# Substitutions in a minibinder against an Arm DNA-binding domain-containing protein

The target is an Arm DNA-binding domain-containing protein from Prevotella pallens.

Target sequence: MNIKRNIIFTLESRKKDGVLIVENVPIRMRVNFASKRIEFTTGYRIDAAKWDADKQRVKNGCSNKLKQPASEINASLLGYYTEVQEIFKKFEVEEIMPTPEQIKEAFNALHKPIEEVKPRKSTPNVFYKAFDEFVRDCRRHQSKCHE

Starting binder: SVPAMVDRLARELSKKELRYIYFSLIGFEIRFMRIVKKPYKEEEDLEEFRRMFDETRRELAARL

A model of the two together, with the target as the first chain:
């Protein structure tokens, strides 16, 4: 199975009183596949003048209002790109055509905190401990999602 | 064991909850493998983790 997809980074286009907001603009990741579209927040903001739209990255030597440098932001954007590609590859291996919600669920689980893994322990015990915590967190999330 | 663990989950959780875990597991595996590549340098250890994830995914899929 091969799932055609396009992953791009753009600035959120917003206007205030008919004027485009160009300072401290959120960077969005847009994922297009199978005539469907998902947008993710990257958690980063940048001035439009400091954004290279053709390269889809922050211009070298720039920083945002939080003093986060271009190198940090761009490394994170590349990380997100790679993670989404890995998610699609997993769906391809399983021969499942994903829905937008399923892509979001996988991406969200990838970005949840995991406590540091203790080295040199038996491999099965490391897995089971981490999986138990993962399941517990999934159940907590679903409990909050009940209306 | 993985089958026993999944059987327990299937008794305790709804189909909706199992589906959520199944699709979220895809992202969790990617994160987990990135974390363990730091302390575990032996390919045999990393392959054991991958096998456990593959087995868990397969067991969950059978119960969806």
């Amino acid at each position: 199975m091969n799932i055609k997809r396009n992953i791009i980074f753009t600035l959120e286009s917003r206007k205030k009183d008919g004027v485009l907001i160009v300072e401290n603009v959120p960077i969005r990741m847009r994922v297009n596949f199978a005539s469907k579209r998902i947008e993710f927040t990257t958690g980063y903001r940048i001035d439009a003048a400091k954004w290279d739209a053709d390269k889809q990255r922050v211009k070298n030597g720039c920083s945002n209002k939080l003093k986060q440098p271009a190198s940090e932001i761009n490394a994170s954007l590349l990380g997100y790109y790679t993670e989404v590609q890995e998610i699609f590859k997993k769906f391809e291996v399983e021969e499942i055509m994903p829905t937008p919600e399923q892509i979001k669920e996988a991406f969200n689980a990838l970005h949840k905190p995991i406590e540091e893994v203790k080295p040199r322990k038996s491999t099965p015990n490391v897995f089971y401990k981490a999986f138990d915590e993962f399941v517990r967190d999934c159940r907590r999330h679903q409990s909050k999602c009940h209306e | 064991s993985v089958p026993a663990m999944v059987d327990r989950l299937a008794r305790e959780l709804s189909k909706k909850e199992l589906r959520y875990i199944y699709f979220s597991l895809i992202g969790f595996e990617i994160r987990f493998m990135r974390i363990v590549k730091k302390p575990y340098k032996e390919e045999e250890d990393l392959e054991e983790f991958r096998r456990m994830f593959d087995e868990t995914r397969r067991e969950l899929a059978a119960r969806l």

All structures and binding outcomes here are predictions from modelled complexes, not measurements.

## Round 1: L13Y, F23R, G27S, P39Y

What impact do binder substitutions L13Y, F23R, G27S and P39Y have on binding strength?

Prediction: It decreases, so the starting design remains the incumbent, the best so far. Originally, L13 touches target R139, F23 meets target F91 and Q102, and P39 meets target P119. G27 grazes target A106, A109 and L110, where a side chain may have little room. The variant cannot be placed reliably, so its contacts are unknown.

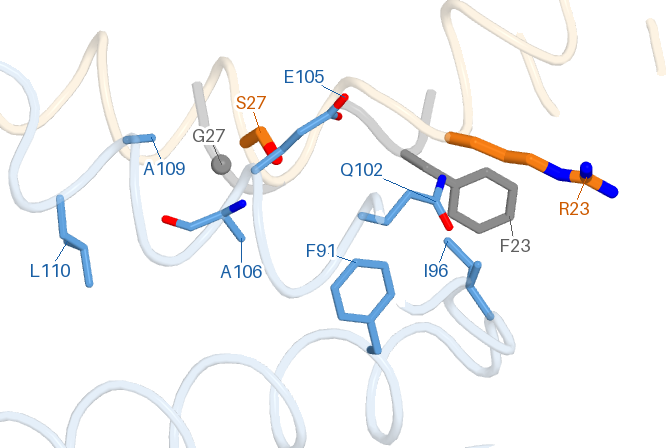
F23R and G27S near target F91, Q102, A106 and L110, with old side chains gray, new ones orange and target residues blue. The close-ups each come from a single predicted structure, whose polar contacts are dashed; a bond that most other predictions lack is treated as absent in the text.

## Round 2: Y20R, F28I

Would Y20R with F28I be a gain or a loss for binding?

Prediction: A loss. In the binder's second helix, Y20 lies against target E105, C138, H141 and Q142, hydrogen bonding to H141. F28 nestles among target I114, A130, F131 and F134. Removing both rings plausibly sacrifices broad contact, though the variant's position is uncertain.

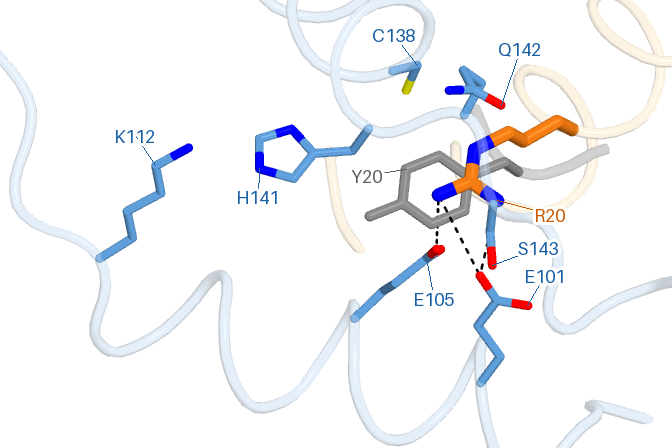
Y20R near target E105, C138, H141 and Q142.

## Round 3: M52F, F53M

Do M52F and F53M leave the target bound more firmly?

Prediction: No, less firmly. In the binder's third helix, M52 touches target P124, F127 and Y128, and F53 also meets F127. No dependable arrangement emerges for the variant. The swap keeps the pair nonpolar, suggesting that shape matters too.

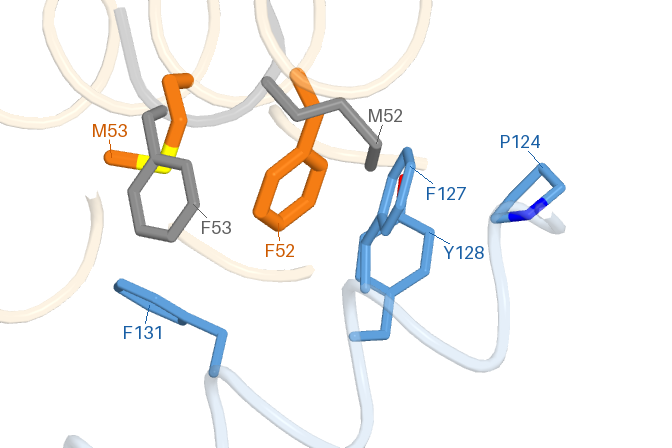
M52F and F53M near target P124, F127 and Y128.

## Round 4: V36A, E48R

Do V36A and E48R improve binding over the incumbent?

Prediction: Yes, binding improves, and both carry forward. V36 rests against target V117 and E48 against target P124, while their replacements make only glancing contacts. Binder F32, P39 and Y40 now reach V117, perhaps using room freed by the smaller alanine.

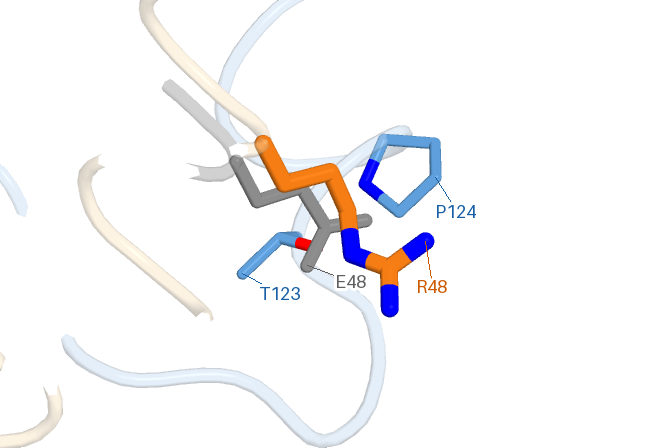
E48R beside target T123 and P124.

## Round 5: R34H, P39E

How would R34H and P39E change engagement with the target?

Prediction: They strengthen it greatly, and both join the incumbent. Binder position 34 trades salt bridges with target E83 and E86 for a hydrogen bond to E86. Position 39 shifts from target V117 and P119 to K118, which binder Y40 now touches too. Glutamate may suit that positive lysine, although no salt bridge appears and neither substitution is tested alone.

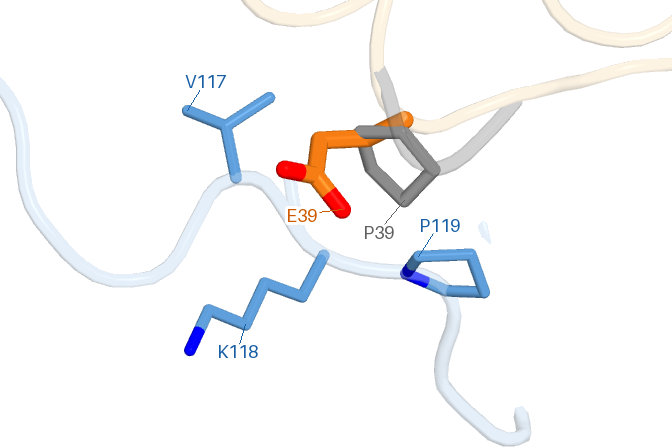
P39E beside target V117, K118 and P119.

## Round 6: Y20M, S24K, F28Y, E29L

What do Y20M, S24K, F28Y and E29L do to binding strength?

Prediction: It decreases sharply. Besides altering the binder's rings at 20 and 28, these substitutions put a long, charged lysine where S24 meets target F134 and remove the acid that pairs with target K90. Any could be costly, and the model gives no trustworthy placement.

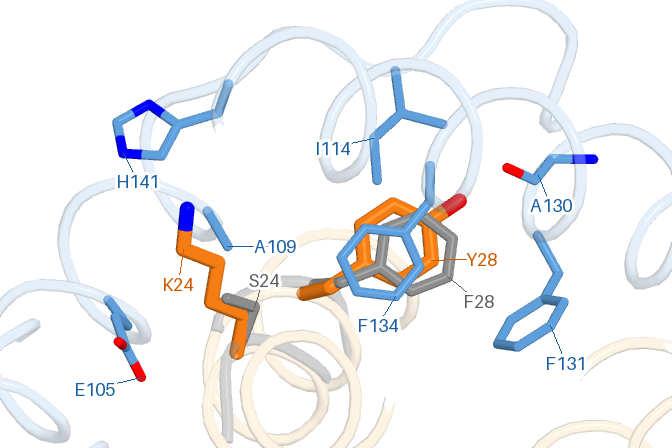
F28Y and S24K near target I114, F131 and F134, with the variant laid onto the earlier design's pose.

## Round 7: F49V, T56Y

Are F49V and T56Y a gain or a loss?

Prediction: A large loss. Binder F49 spans target T123, V126 and F127, whereas valine only brushes F127. Y56 keeps threonine's contact with target F131 and adds F127. The added ring apparently cannot replace the lost one, or brings its own strain.

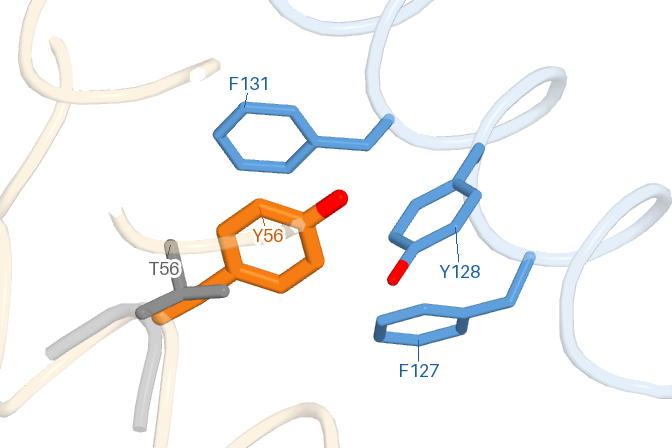
T56Y beside target F127, Y128 and F131.

## Round 8: R48E, D54S

With R48E and D54S, is the target held more firmly?

Prediction: No, about as firmly, and the incumbent stays. Binder E48 keeps arginine's contact with target T123 and adds P124, while position 54 has no lasting target contact either way. Position 48 seems to tolerate either charge, hinting that V36A mattered more in round 4.

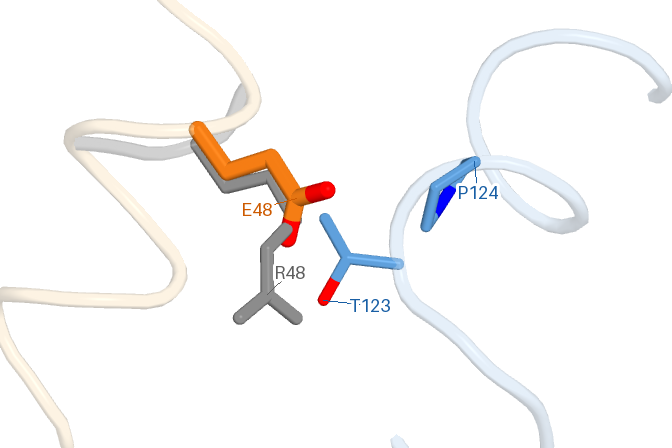
R48E beside target T123 and P124.

## Round 9: M5R, E17D, F49M, R57E

Does binding improve with M5R, E17D, F49M and R57E?

Prediction: No, it declines steeply. Binder R5 adds a salt bridge to target D132, and D17 gains a backbone hydrogen bond with target Q142. Position 57 switches salt-bridge partners from target E94 to K90, leaving E57 near the like-charged E94. M49 loses target T123 and V126, and binder V2 leaves target Y128. The new polar contacts seem not to repay the lost packing.

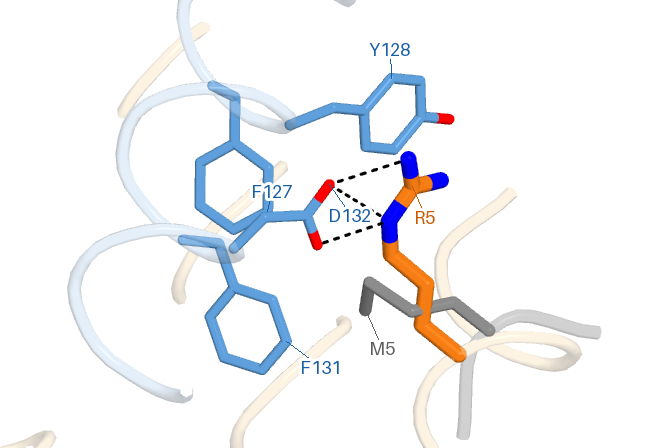
M5R near target Y128, F131 and D132.

## Round 10: G27S, H34R, E39F, R48E

How do G27S, H34R, E39F and R48E affect engagement?

Prediction: They weaken it greatly. The binder gives up H34, which hydrogen bonds to target E86, and E39, which touches target K118, and again gains a side chain at 27. No reliable complex shows what happens instead. R48E, tolerated in round 8, is the least likely cause.

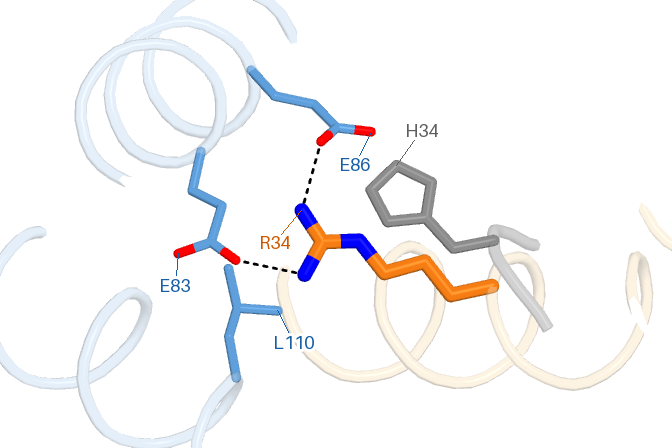
H34R near target E83, E86 and L110.

## Round 11: E17H, E39M

What is the impact of E17H and E39M on binding strength?

Prediction: It falls sharply. Binder H17 sits against target Q142, which glutamate only skims, and M39 meets target P119 in place of K118. This fits a preference for an acid near K118, though both substitutions remove a negative charge and either could matter.

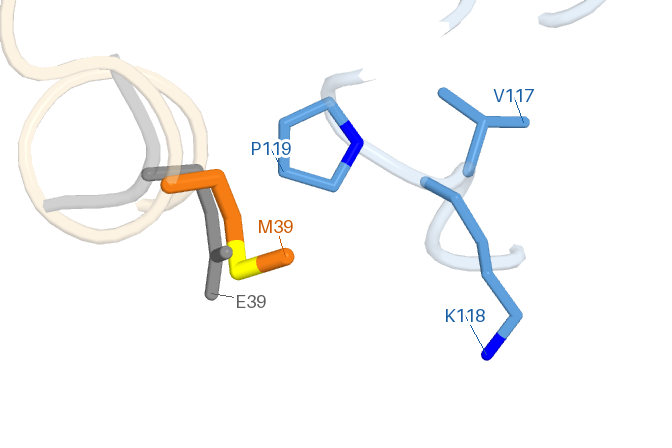
E39M beside target V117, K118 and P119.

## Round 12: Y22R, F32D

Would Y22R and F32D bring a gain or a loss?

Prediction: A heavy loss. Binder Y22 leans on target I96, and F32 on target V117, F127 and A130. The variant's placement is unresolved, but charged groups facing these nonpolar surfaces would probably shed water without finding partners.

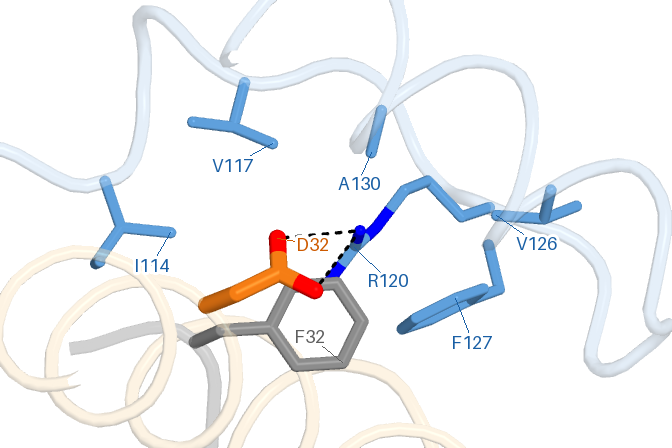
F32D near target V117, V126, F127 and A130.

## Round 13: Y40R, D45A

Do Y40R and D45A give a firmer hold on the target?

Prediction: No, a far looser one. Y40, in a binder loop, covers target V117, K118 and P119 and hydrogen bonds to the K118 backbone. Arginine keeps only P119. Alanine cannot make D45's hydrogen bond to target T123. Binder F32 and I35 also lose V117, suggesting that this whole region loosens.

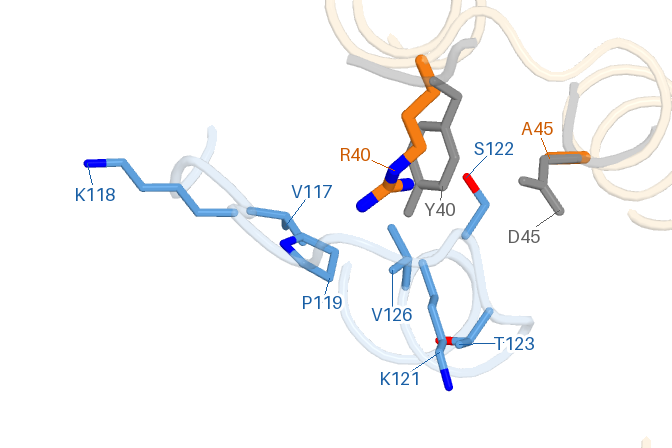
Y40R and D45A near target V117, K118, P119 and T123.

## Round 14: F28S, E29R

Is binding better with F28S and E29R than in the incumbent?

Prediction: No, it declines greatly. Serine is too small to cover F28's nonpolar site, and arginine turns the binder's partner for target K90 into a like charge. Both explanations are inferences, since the variant has no credible modelled position.

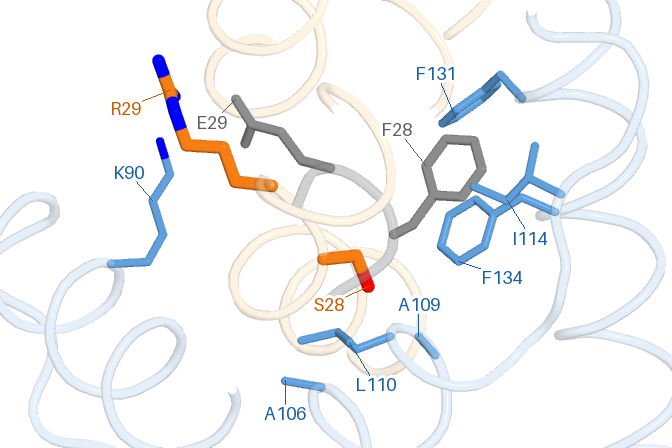
F28S and E29R near target K90, I114, F131 and F134, with the variant laid onto the earlier design's pose.

## Round 15: F28H, R31M

How does engagement change with F28H and R31M?

Prediction: It weakens greatly. Binder H28 keeps target F134 but trades I114, A130 and F131 for A106 and A109. R31 lies along target L110 and I114 and hydrogen bonds to the K112 backbone, whereas methionine merely grazes A109 and L110. Contacts also shift at binder Y20, F23 and I26, suggesting that the helix sits differently.

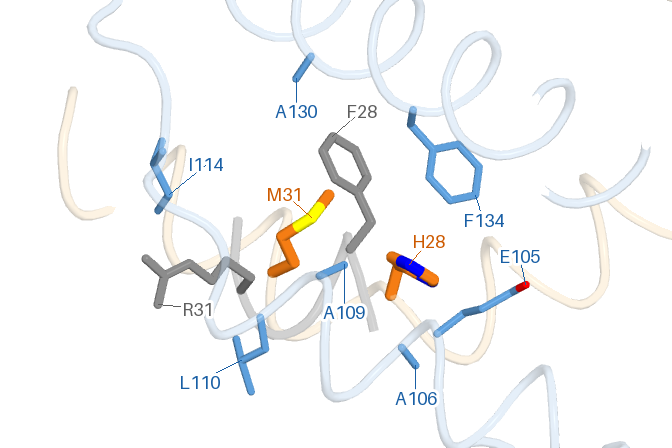
F28H and R31M near target A109, L110, I114 and F134.

## Round 16: L9E, Y20R, I21M, I35V

What effect do L9E, Y20R, I21M and I35V have on binding strength?

Prediction: It drops sharply. Binder E9 forms a salt bridge with target R139, but loses F131 and sits near the like-charged D132. R20 loses target C138 and Q142, M21 also loses C138, and the shorter V35 hardly reaches target V117. Again, a new salt bridge appears not to offset thinner packing.

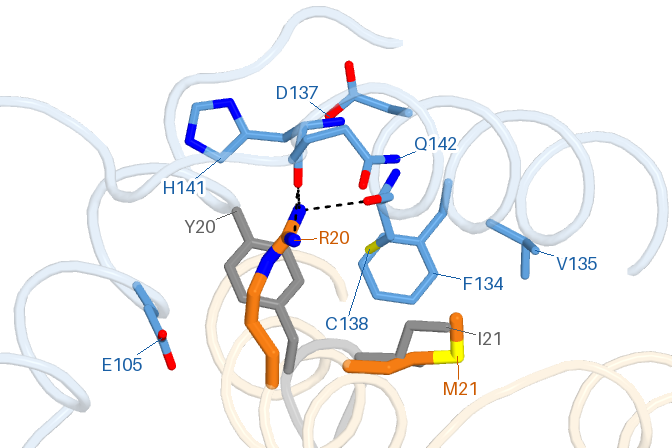
Y20R and I21M near target E105, F134, V135 and C138.

## Round 17: E12M, E17D, Y20A, I30F

Are E12M, E17D, Y20A and I30F a gain or a loss together?

Prediction: A large loss. Binder E12 and E17 only skim the target near R139. Likelier causes are alanine removing Y20's broad contact, or phenylalanine crowding I30's site beside target E86, I87 and L110. The modelled complex is too uncertain to decide.

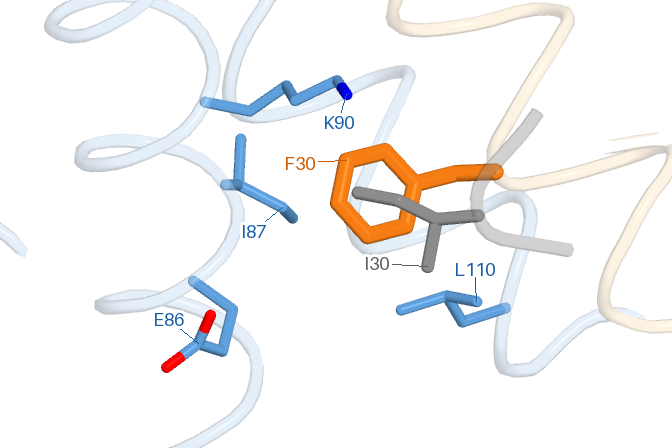
I30F near target E86, I87, K90 and L110.

## Round 18: P3K, Y40W, E42K, R48E

Do P3K, Y40W, E42K and R48E leave the target more firmly bound?

Prediction: Yes, more firmly, and all four carry forward. Binder W40 keeps target K118 and P119, extends to T123 and V126, and hydrogen bonds to the backbone of V117 instead of K118. E48 adds a hydrogen bond to target T123, while positions 3 and 42 make no steady contact before or after. The larger ring is a plausible contributor, but is not tested alone.

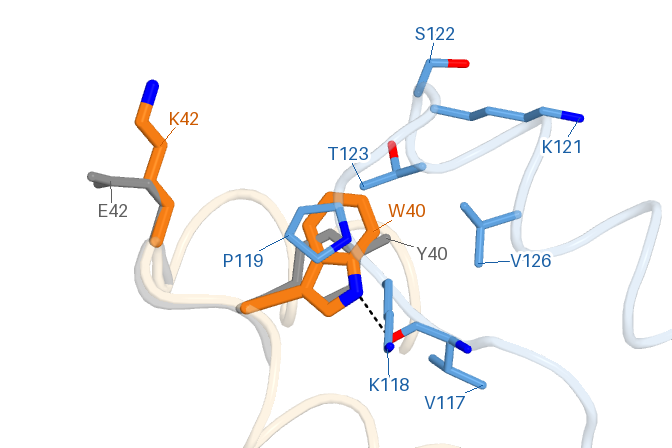
Y40W and E42K near target V117, K118, P119, T123 and V126.

## The resulting design

The round 18 design is the best overall, with a confidently modelled interface and far stronger predicted binding than the start. It carries P3K, R34H, V36A, P39E, Y40W and E42K, with position 48 back to glutamate.

Final binder: SVKAMVDRLARELSKKELRYIYFSLIGFEIRFMHIAKKEWKKEEDLEEFRRMFDETRRELAARL

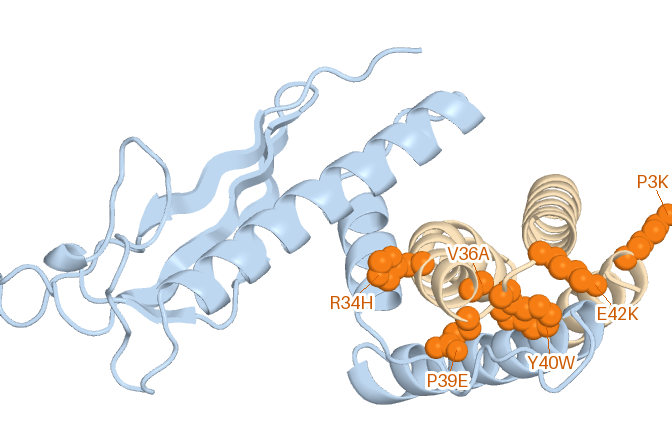
The whole final complex, with the target pale blue, the binder pale orange and side chains that differ from the start as orange spheres.

## What this target wants from a binder

The predictions favor a broad nonpolar core. Binder F28, F32 and F49 cover the target surface formed by I114, V117, V126, F127, A130, F131 and F134. Binder M5, L9, I21, L25, M52 and F53 extend that coverage, while F23, I26 and I30 meet the target's I87 and F91 region. Every variant replacing Y20, F28, F32 or F49 has weaker predicted binding, although always alongside other substitutions.

Along the target's V117 to P119 loop, the favored binder has small A36, acidic E39 and a large aromatic residue at 40 that can hydrogen bond to the backbone. It retains E29 opposite target K90, R31 at the target K112 backbone and R57 opposite target E94. H34 accompanies a large predicted gain, but has no steady contact in the final model. Position 48 appears to accept either charge.

The predictions discourage shrinking the binder's interface rings, putting charges against nonpolar patches and trading packing for salt bridges. More tentatively, they favor keeping glycine at binder position 27.